# Fitting a nanobody to GM21877

The surface this nanobody covers on GM21877, a protein from Drosophila sechellia, is a patchwork of helices and loops, with oily and aromatic side chains set among polar ones.

Target: MFDTRITSVFDDTLYPKDLQKRAIVDQRLHYDSSALATTGRGLTAPLREGKTEIPKARFDALDEVYKTLDLFLESNDFLAGKYLTIADFHVIAVLSSTILLRDVDATMYPKLAGWIQRIRRLPYYEEANGSRMSQVANFIKSKKYTIV

Starting nanobody: QVQLVESGGGSVQAGGSLRLSCAASGSVSSILLMGWFRQAPGKEREGVAALFRSGFFTYYANSVKGRFTVSLDNAKNTVYLQMNSLKPEDTALYYCAALAIFRGSNGSVRVYDYWGQGTQVTVSA

The two are predicted to dock like this:
Amino acid sequence: MFDTRITSVFDDTLYPKDLQKRAIVDQRLHYDSSALATTGRGLTAPLREGKTEIPKARFDALDEVYKTLDLFLESNDFLAGKYLTIADFHVIAVLSSTILLRDVDATMYPKLAGWIQRIRRLPYYEEANGSRMSQVANFIKSKKYTIV
Amino acid sequence: QVQLVESGGGSVQAGGSLRLSCAASGSVSSILLMGWFRQAPGKEREGVAALFRSGFFTYYANSVKGRFTVSLDNAKNTVYLQMNSLKPEDTALYYCAALAIFRGSNGSVRVYDYWGQGTQVTVSA
Repeated sequence: MFDTRITSVFDDTLYPKDLQKRAIVDQRLHYDSSALATTGRGLTAPLREGKTEIPKARFDALDEVYKTLDLFLESNDFLAGKYLTIADFHVIAVLSSTILLRDVDATMYPKLAGWIQRIRRLPYYEEANGSRMSQVANFIKSKKYTIV
Repeated sequence: QVQLVESGGGSVQAGGSLRLSCAASGSVSSILLMGWFRQAPGKEREGVAALFRSGFFTYYANSVKGRFTVSLDNAKNTVYLQMNSLKPEDTALYYCAALAIFRGSNGSVRVYDYWGQGTQVTVSA
């Protein structure tokens, strides 16, 4: 029988078969692509274009995304519910970049801040040394800009 | 669609090394994670090693930790499995696998697993 999912090497529940749970995971994946990633690009695109000013409204948009992610976690340890799913892995990859421009304030977004620490303490989590993350951090550090 | 092509299998004596490659083609930007499974005769398929393309998460089966290394060349969309200190128990058909996430025009999300045809690894005593 050939019904093993690749996600089973991490956790069999990463993409659940239960249709209600799966629908929540799918919605969270959609939200990441349609809101978080798009908002993040709105912050980095001006920097790639050589601009020295970023409108405050773009940071406000990211704050609204952080608020929404915090709300998803109000009654849940993970973004799509009680257990870890592929939504968590997808979101942390994007969020790790946006944090470099706008940190997650733990007093304003306590559930999101706690979730970040839970993800980073997972047994298969690896620090991104000398990786894509270092390149993104170096790029951002090289840019001078003001928020207007 | 994603296509996966494995290579690098073969025969080696115990203590030897092999490097497996798996080249992905097609909708490669949709791939979230890639990895390796193996199946020995008369046994169930088991996960060997896997990683997320983000670089933040890597899995190794306990039986291969310290001996095997999974890595990804994003420019070539190729995942590798470096297998050192090989043992007869590592003899198996090794499969490359990938998970991809697609968005439809209506905003729906679809998640698919893709599998290669496998490459044989034989380790003699």

All structures and binding outcomes here come from computation, and none is measured. Numbering runs sequentially along each chain, not by an antibody scheme. Mutations are always in the nanobody, and each variant is compared with the reference, the best design so far.

## CDR2 and its neighboring loops

Does G35L/F56W damage binding? In CDR1, G35 grazes target I6; in CDR2, F56 lies against target A93, S96, Y125, A128 and M133.

Result: It does; predicted binding suffers badly. No reliable pose emerges, so contacts offer no explanation, though either larger side chain might crowd the interface.

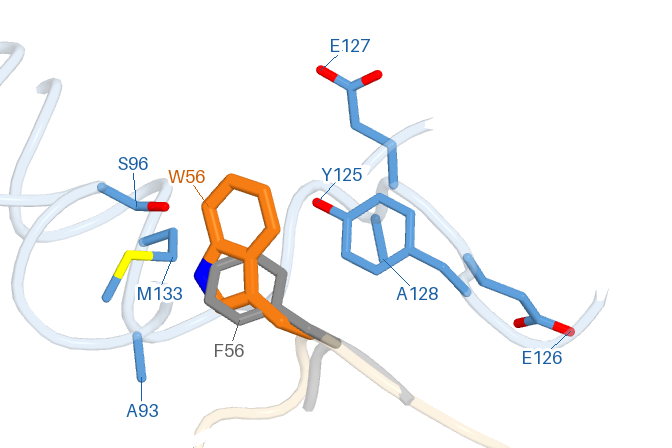
F56W near target A93, Y125 and M133, with the old side chain gray, the new orange and target residues blue. Each close-up shows one of several predicted models, with close polar atoms joined by dashes; the text goes by what most predictions agree on, which may be fewer bonds.

Does L32R/V109K compromise binding? CDR1's L32 touches target I86 and H90, and CDR3's V109 touches target D26, L29 and H30.

Result: Yes, predicted binding is severely compromised. The complex cannot be placed with confidence. Putting charges where hydrophobic side chains packed may be costly.

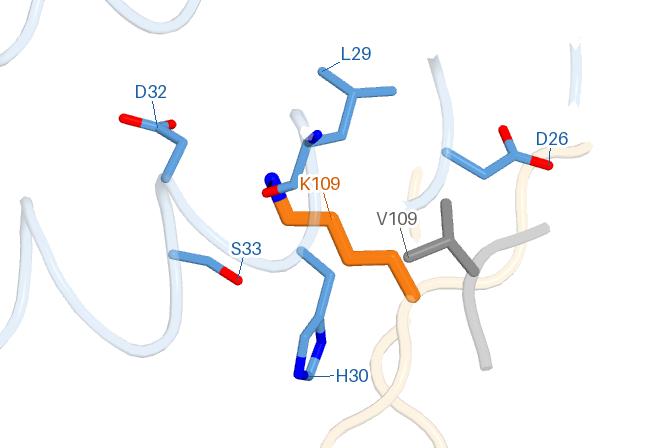
V109K near target D26, L29 and H30.

What should F56L/Y112E do to binding? F56 also shares a backbone hydrogen bond with target E126, while CDR3's Y112 only brushes target R5.

Result: It is expected to enhance binding, and becomes the reference. L56 keeps that bond and meets target I92, Y125 and M133; E112 has no lasting contact. Leucine may fit more comfortably, though neither mutation is tested alone.

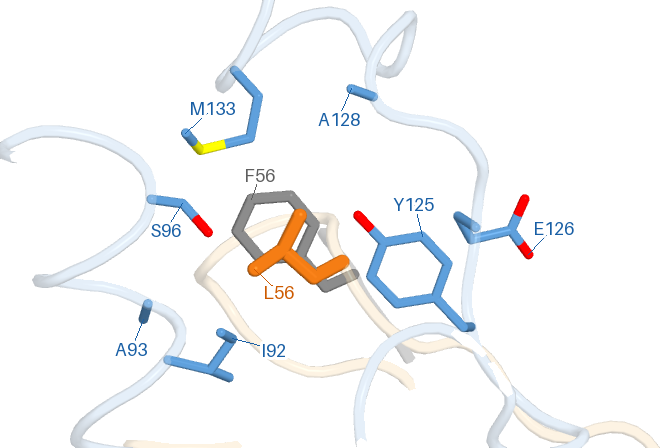
F56L among target I92, Y125 and M133.

Does L32F/T58I damage binding? L32 rests on target I86 and H90. CDR2's T58 hydrogen-bonds to target E126 and the Y124 backbone.

Result: It doesn't; predicted binding improves, and both mutations stay. F32 meets target F89 and H90, plausibly a good aromatic match. I58 keeps the Y124 bond and still packs against E126, suggesting threonine's hydroxyl is dispensable.

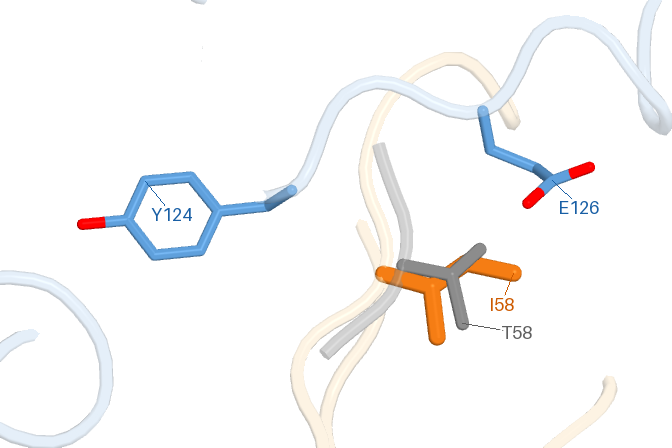
T58I beside target Y124 and E126.

Does L56N/G107I compromise binding? L56 contacts target I92, A93, Y125 and the E126 backbone; CDR3's G107 skims target H30.

Result: Yes, predicted binding weakens. The nanobody shifts, N56 loses steady contact, and I107 reaches target A37, G40, R41 and S97. Asparagine probably suits leucine's oily site poorly, though I107 could also drive the move.

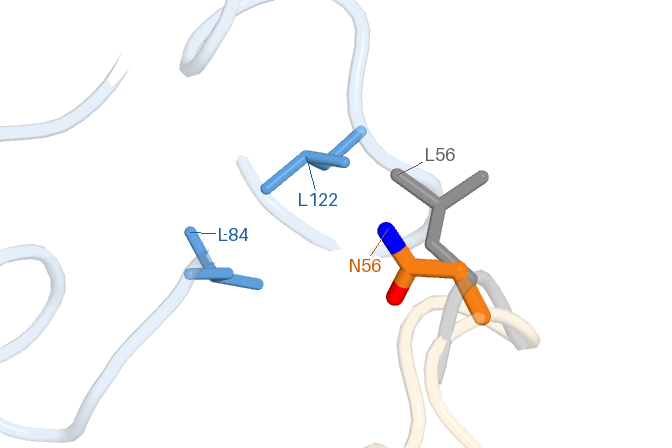
L56N near target L84 and L122, with the old binder overlaid on the new pose.

What is the expected effect of F52Y/L56F? CDR2's F52 packs against target F10 and F89, and L56 against target I92, A93 and Y125.

Result: Binding is expected to drop sharply. F56 regains its original contacts. Y52 hydrogen-bonds to target H90 but loses F10, and nanobody F32 loses target F89. The added hydroxyl may disturb this aromatic cluster.

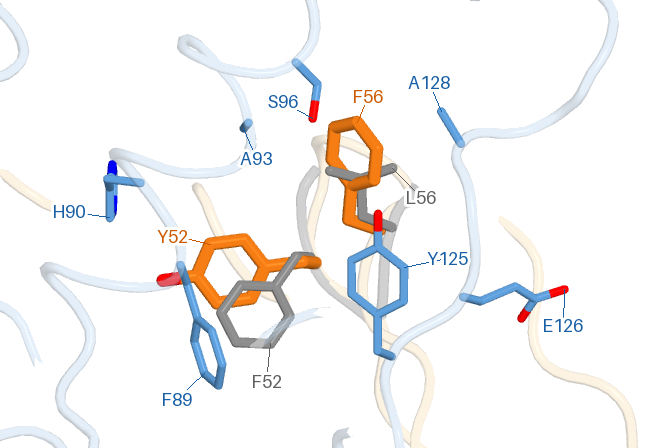
L56F and F52Y with target F89, H90 and Y125.

## CDR3, from target R5 to H90

Does F32L/D113R damage binding? F32 touches target F89 and H90; CDR3's D113 hydrogen-bonds to the backbone of target R5 and I6.

Result: It does; predicted binding suffers. In a shifted pose, R113 forms a salt bridge with target D12, and L32 contacts only target I86. Reversing the charge beside R5 plausibly displaces the nanobody.

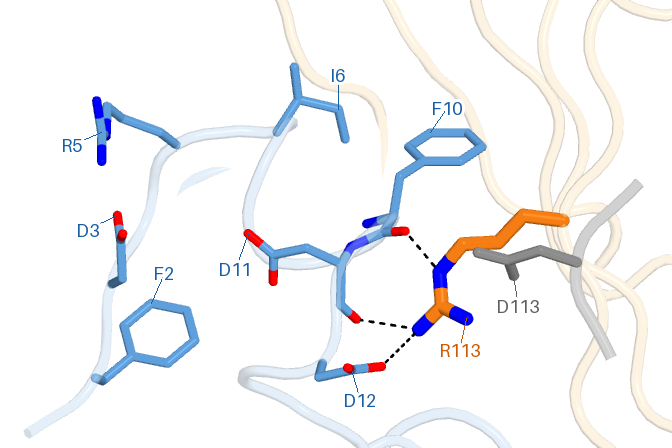
D113R with target R5, F10 and D12.

Does R53Y/D113H compromise binding? CDR2's R53 has a backbone hydrogen bond with target R132, and D113 holds the target's R5 and I6 backbone.

Result: Yes, modelled binding declines. The pose moves, Y53 finds no steady partner, and H113 settles on target F10. Histidine probably cannot replace aspartate as an acceptor for backbone NH groups.

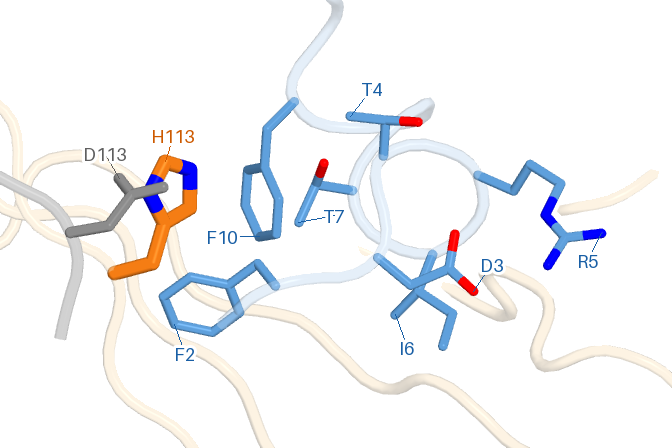
D113H with target R5, I6 and F10.

How should R103Y/V109I affect binding? In CDR3, R103 hydrogen-bonds to target S33 and H90, while V109 touches target D26, L29 and H30.

Result: It is expected to enhance binding, and both mutations carry forward. Y103 keeps the H90 bond and packs on target L29 and S33; I109 retains D26 and L29. Tyrosine's pairing of ring and hydroxyl seems suited to this mixed surface.

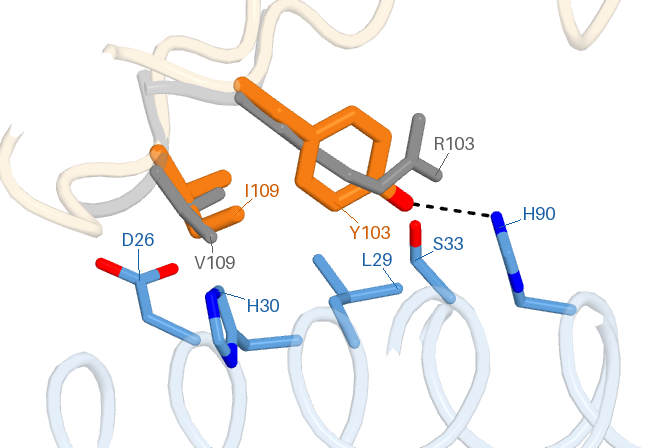
R103Y and V109I with target L29, S33 and H90.

## Around target V9 and F10

Does F52R/Y59F damage binding? F52 contacts target F10 and F89; CDR2's Y59 covers target V9 and F10.

Result: It does; predicted binding falls steeply, with no dependable pose. A charge between aromatic rings is the likelier culprit, but Y59's lost hydroxyl could contribute.

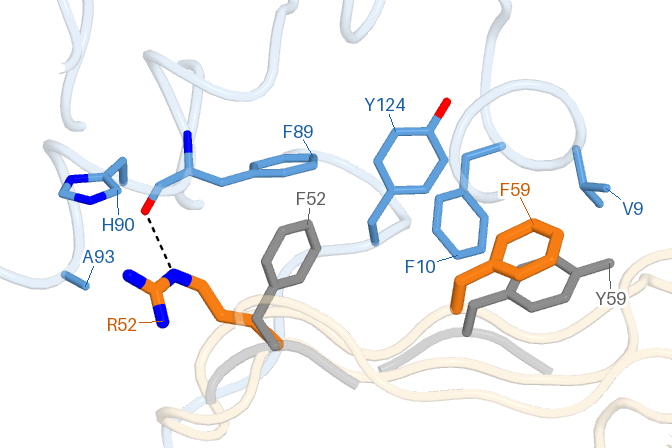
Y59F and F52R near target V9, F10 and F89.

Does G35L/D113Y compromise binding? G35 scarcely reaches target I6, while D113 sits against target R5 and bonds to the I6 backbone.

Result: Yes, predicted binding is weaker. The nanobody shifts: L35 meets target V9, Y113 meets V9 and F10, and nanobody L33 loses target I6, T7 and F10. Losing the aspartate anchor may again be responsible.

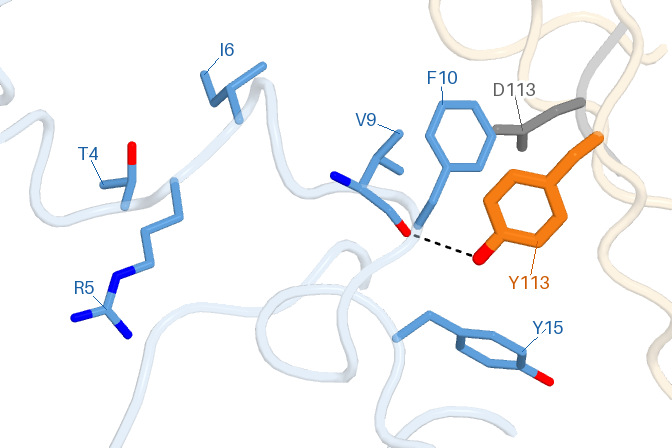
D113Y with target R5, V9 and F10.

What should Y59K/I109V do to binding? Y59 lies on target V9 and F10, and I109 on target D26 and L29.

Result: Binding is expected to improve, giving a new reference. K59 packs on target V9, F10 and Y124 and hydrogen-bonds to the V9 and F10 backbone; the restored V109 keeps only D26. Lysine's amine probably suits the carbonyls exposed at this helix end.

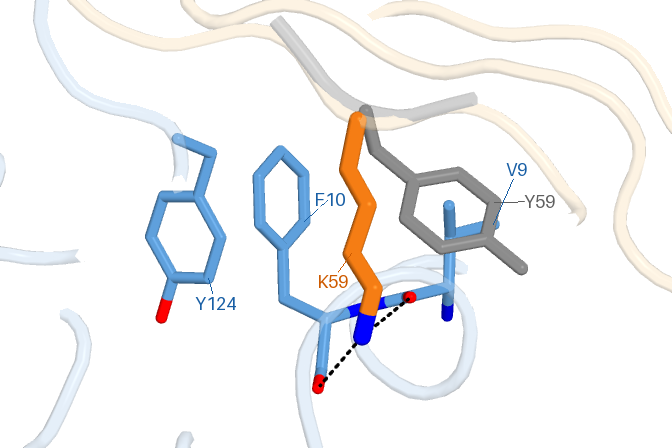
Y59K with target V9, F10 and Y124.

Does K59E/A98V damage binding? K59 bonds to the target's V9 and F10 backbone; CDR3's A98 grazes target I6.

Result: It does; predicted binding suffers heavily. The pose changes, with E59 bonding to the target's R5 and I6 backbone and V98 just brushing target F10. A carboxylate cannot donate hydrogen bonds to carbonyls, which may explain the move.

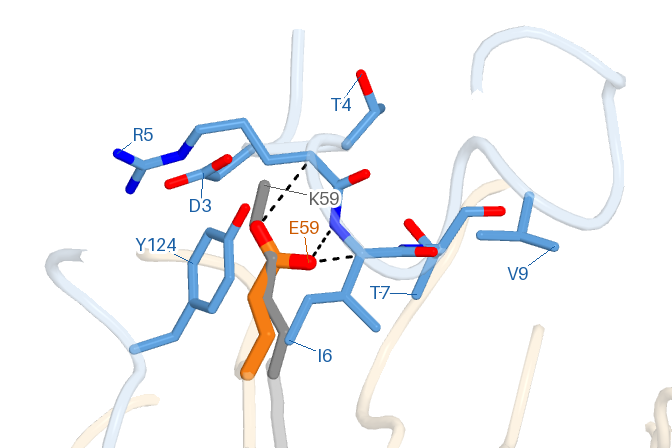
K59E with target R5, I6 and V9.

## Around target F89 and I86

Does F52Y/F57Y compromise binding? F52 spans target F10 and F89, while CDR2's F57 nestles among target F89, I92, I119, Y124 and Y125.

Result: Yes, severely, the prediction says. Y57 keeps its neighbors and adds a hydrogen bond to the target's I119 backbone, but Y52 again loses F10. Either hydroxyl may be costly to bury.

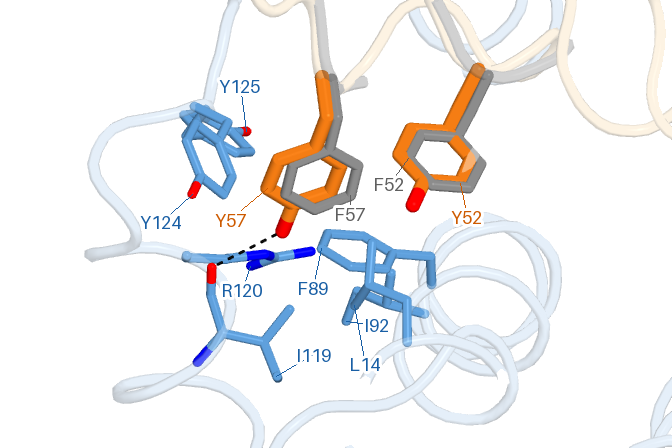
F57Y and F52Y with target F89, I119 and Y124.

What is the expected effect of F52L/V111D? F52 touches target F10 and F89; CDR3's V111 touches target Y15 and I86.

Result: It is expected to diminish binding greatly. L52 loses F10, and D111 loses I86 while forming salt bridges with target R5 and R22. Those charge pairs apparently cannot offset the lost hydrophobic packing.

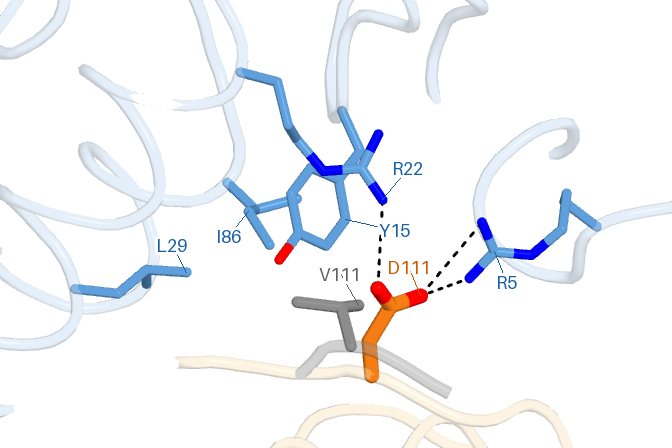
V111D with target R5, R22 and I86.

Does G55F/V111M damage binding? CDR2's G55 skims target A128 and N129, and V111 rests on target Y15 and I86.

Result: It does; predicted binding drops a long way. F55 reaches target N129 and R132, and M111 keeps valine's partners, but nanobody F37, I58 and I101 lose contacts. Added bulk may unseat the interface; the contacts leave the size of the drop unexplained.

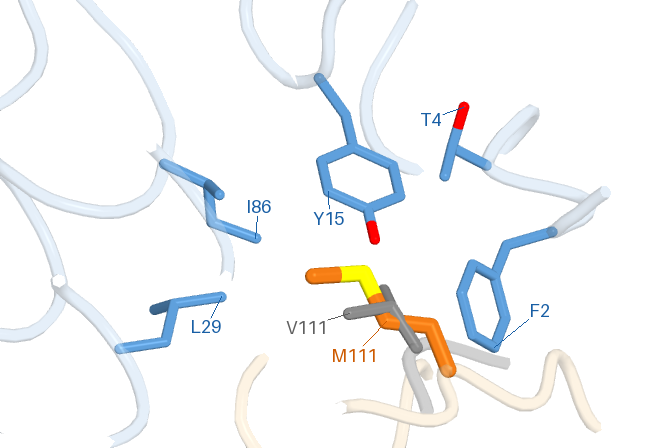
V111M with target Y15 and I86.

## What this target wants

The best design is the Y59K/I109V variant, predicted to bind far better than the start, with a confidently modelled interface. Altogether it carries L32F/F56L/T58I/Y59K/R103Y/Y112E.

Final nanobody: QVQLVESGGGSVQAGGSLRLSCAASGSVSSIFLMGWFRQAPGKEREGVAALFRSGLFIKYANSVKGRFTVSLDNAKNTVYLQMNSLKPEDTALYYCAALAIFYGSNGSVRVEDYWGQGTQVTVSA

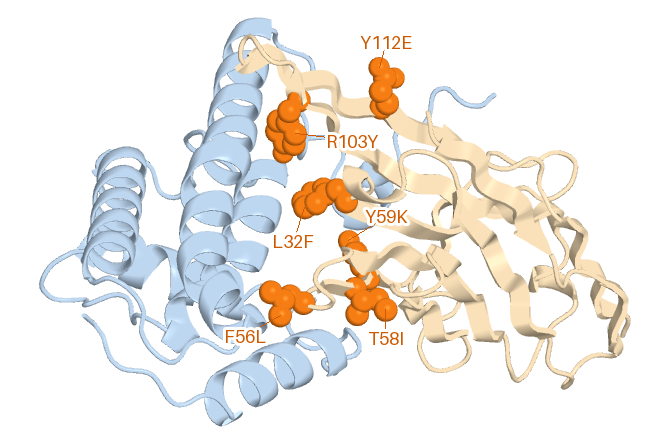
The final complex, target pale blue and nanobody pale orange, with changed side chains as orange spheres.

Mutations came in pairs, so individual credit is inferred. The predictions favor a hydrophobic core: nanobody F32, F52 and F57 around target F89, with F52 also reaching target F10, leucine at 56 against target Y125, and valine at 111 against target Y15 and I86. Nanobody L33, F37 and L99 cover target I6 in the final model.

Around that core, they favor backbone pairing from nanobody positions 56 and 58 to target E126 and Y124, lysine at 59 for the target's V9 and F10 backbone, tyrosine at 103 toward target H90, and aspartate at 113 beside target R5.

They disfavor replacing F52 or D113, an acid at 59, charges at the hydrophobic positions 32, 109 and 111, and bulk in place of the nanobody's interface glycines. A new hydrogen bond or salt bridge rarely makes up, in these predictions, for disturbed packing.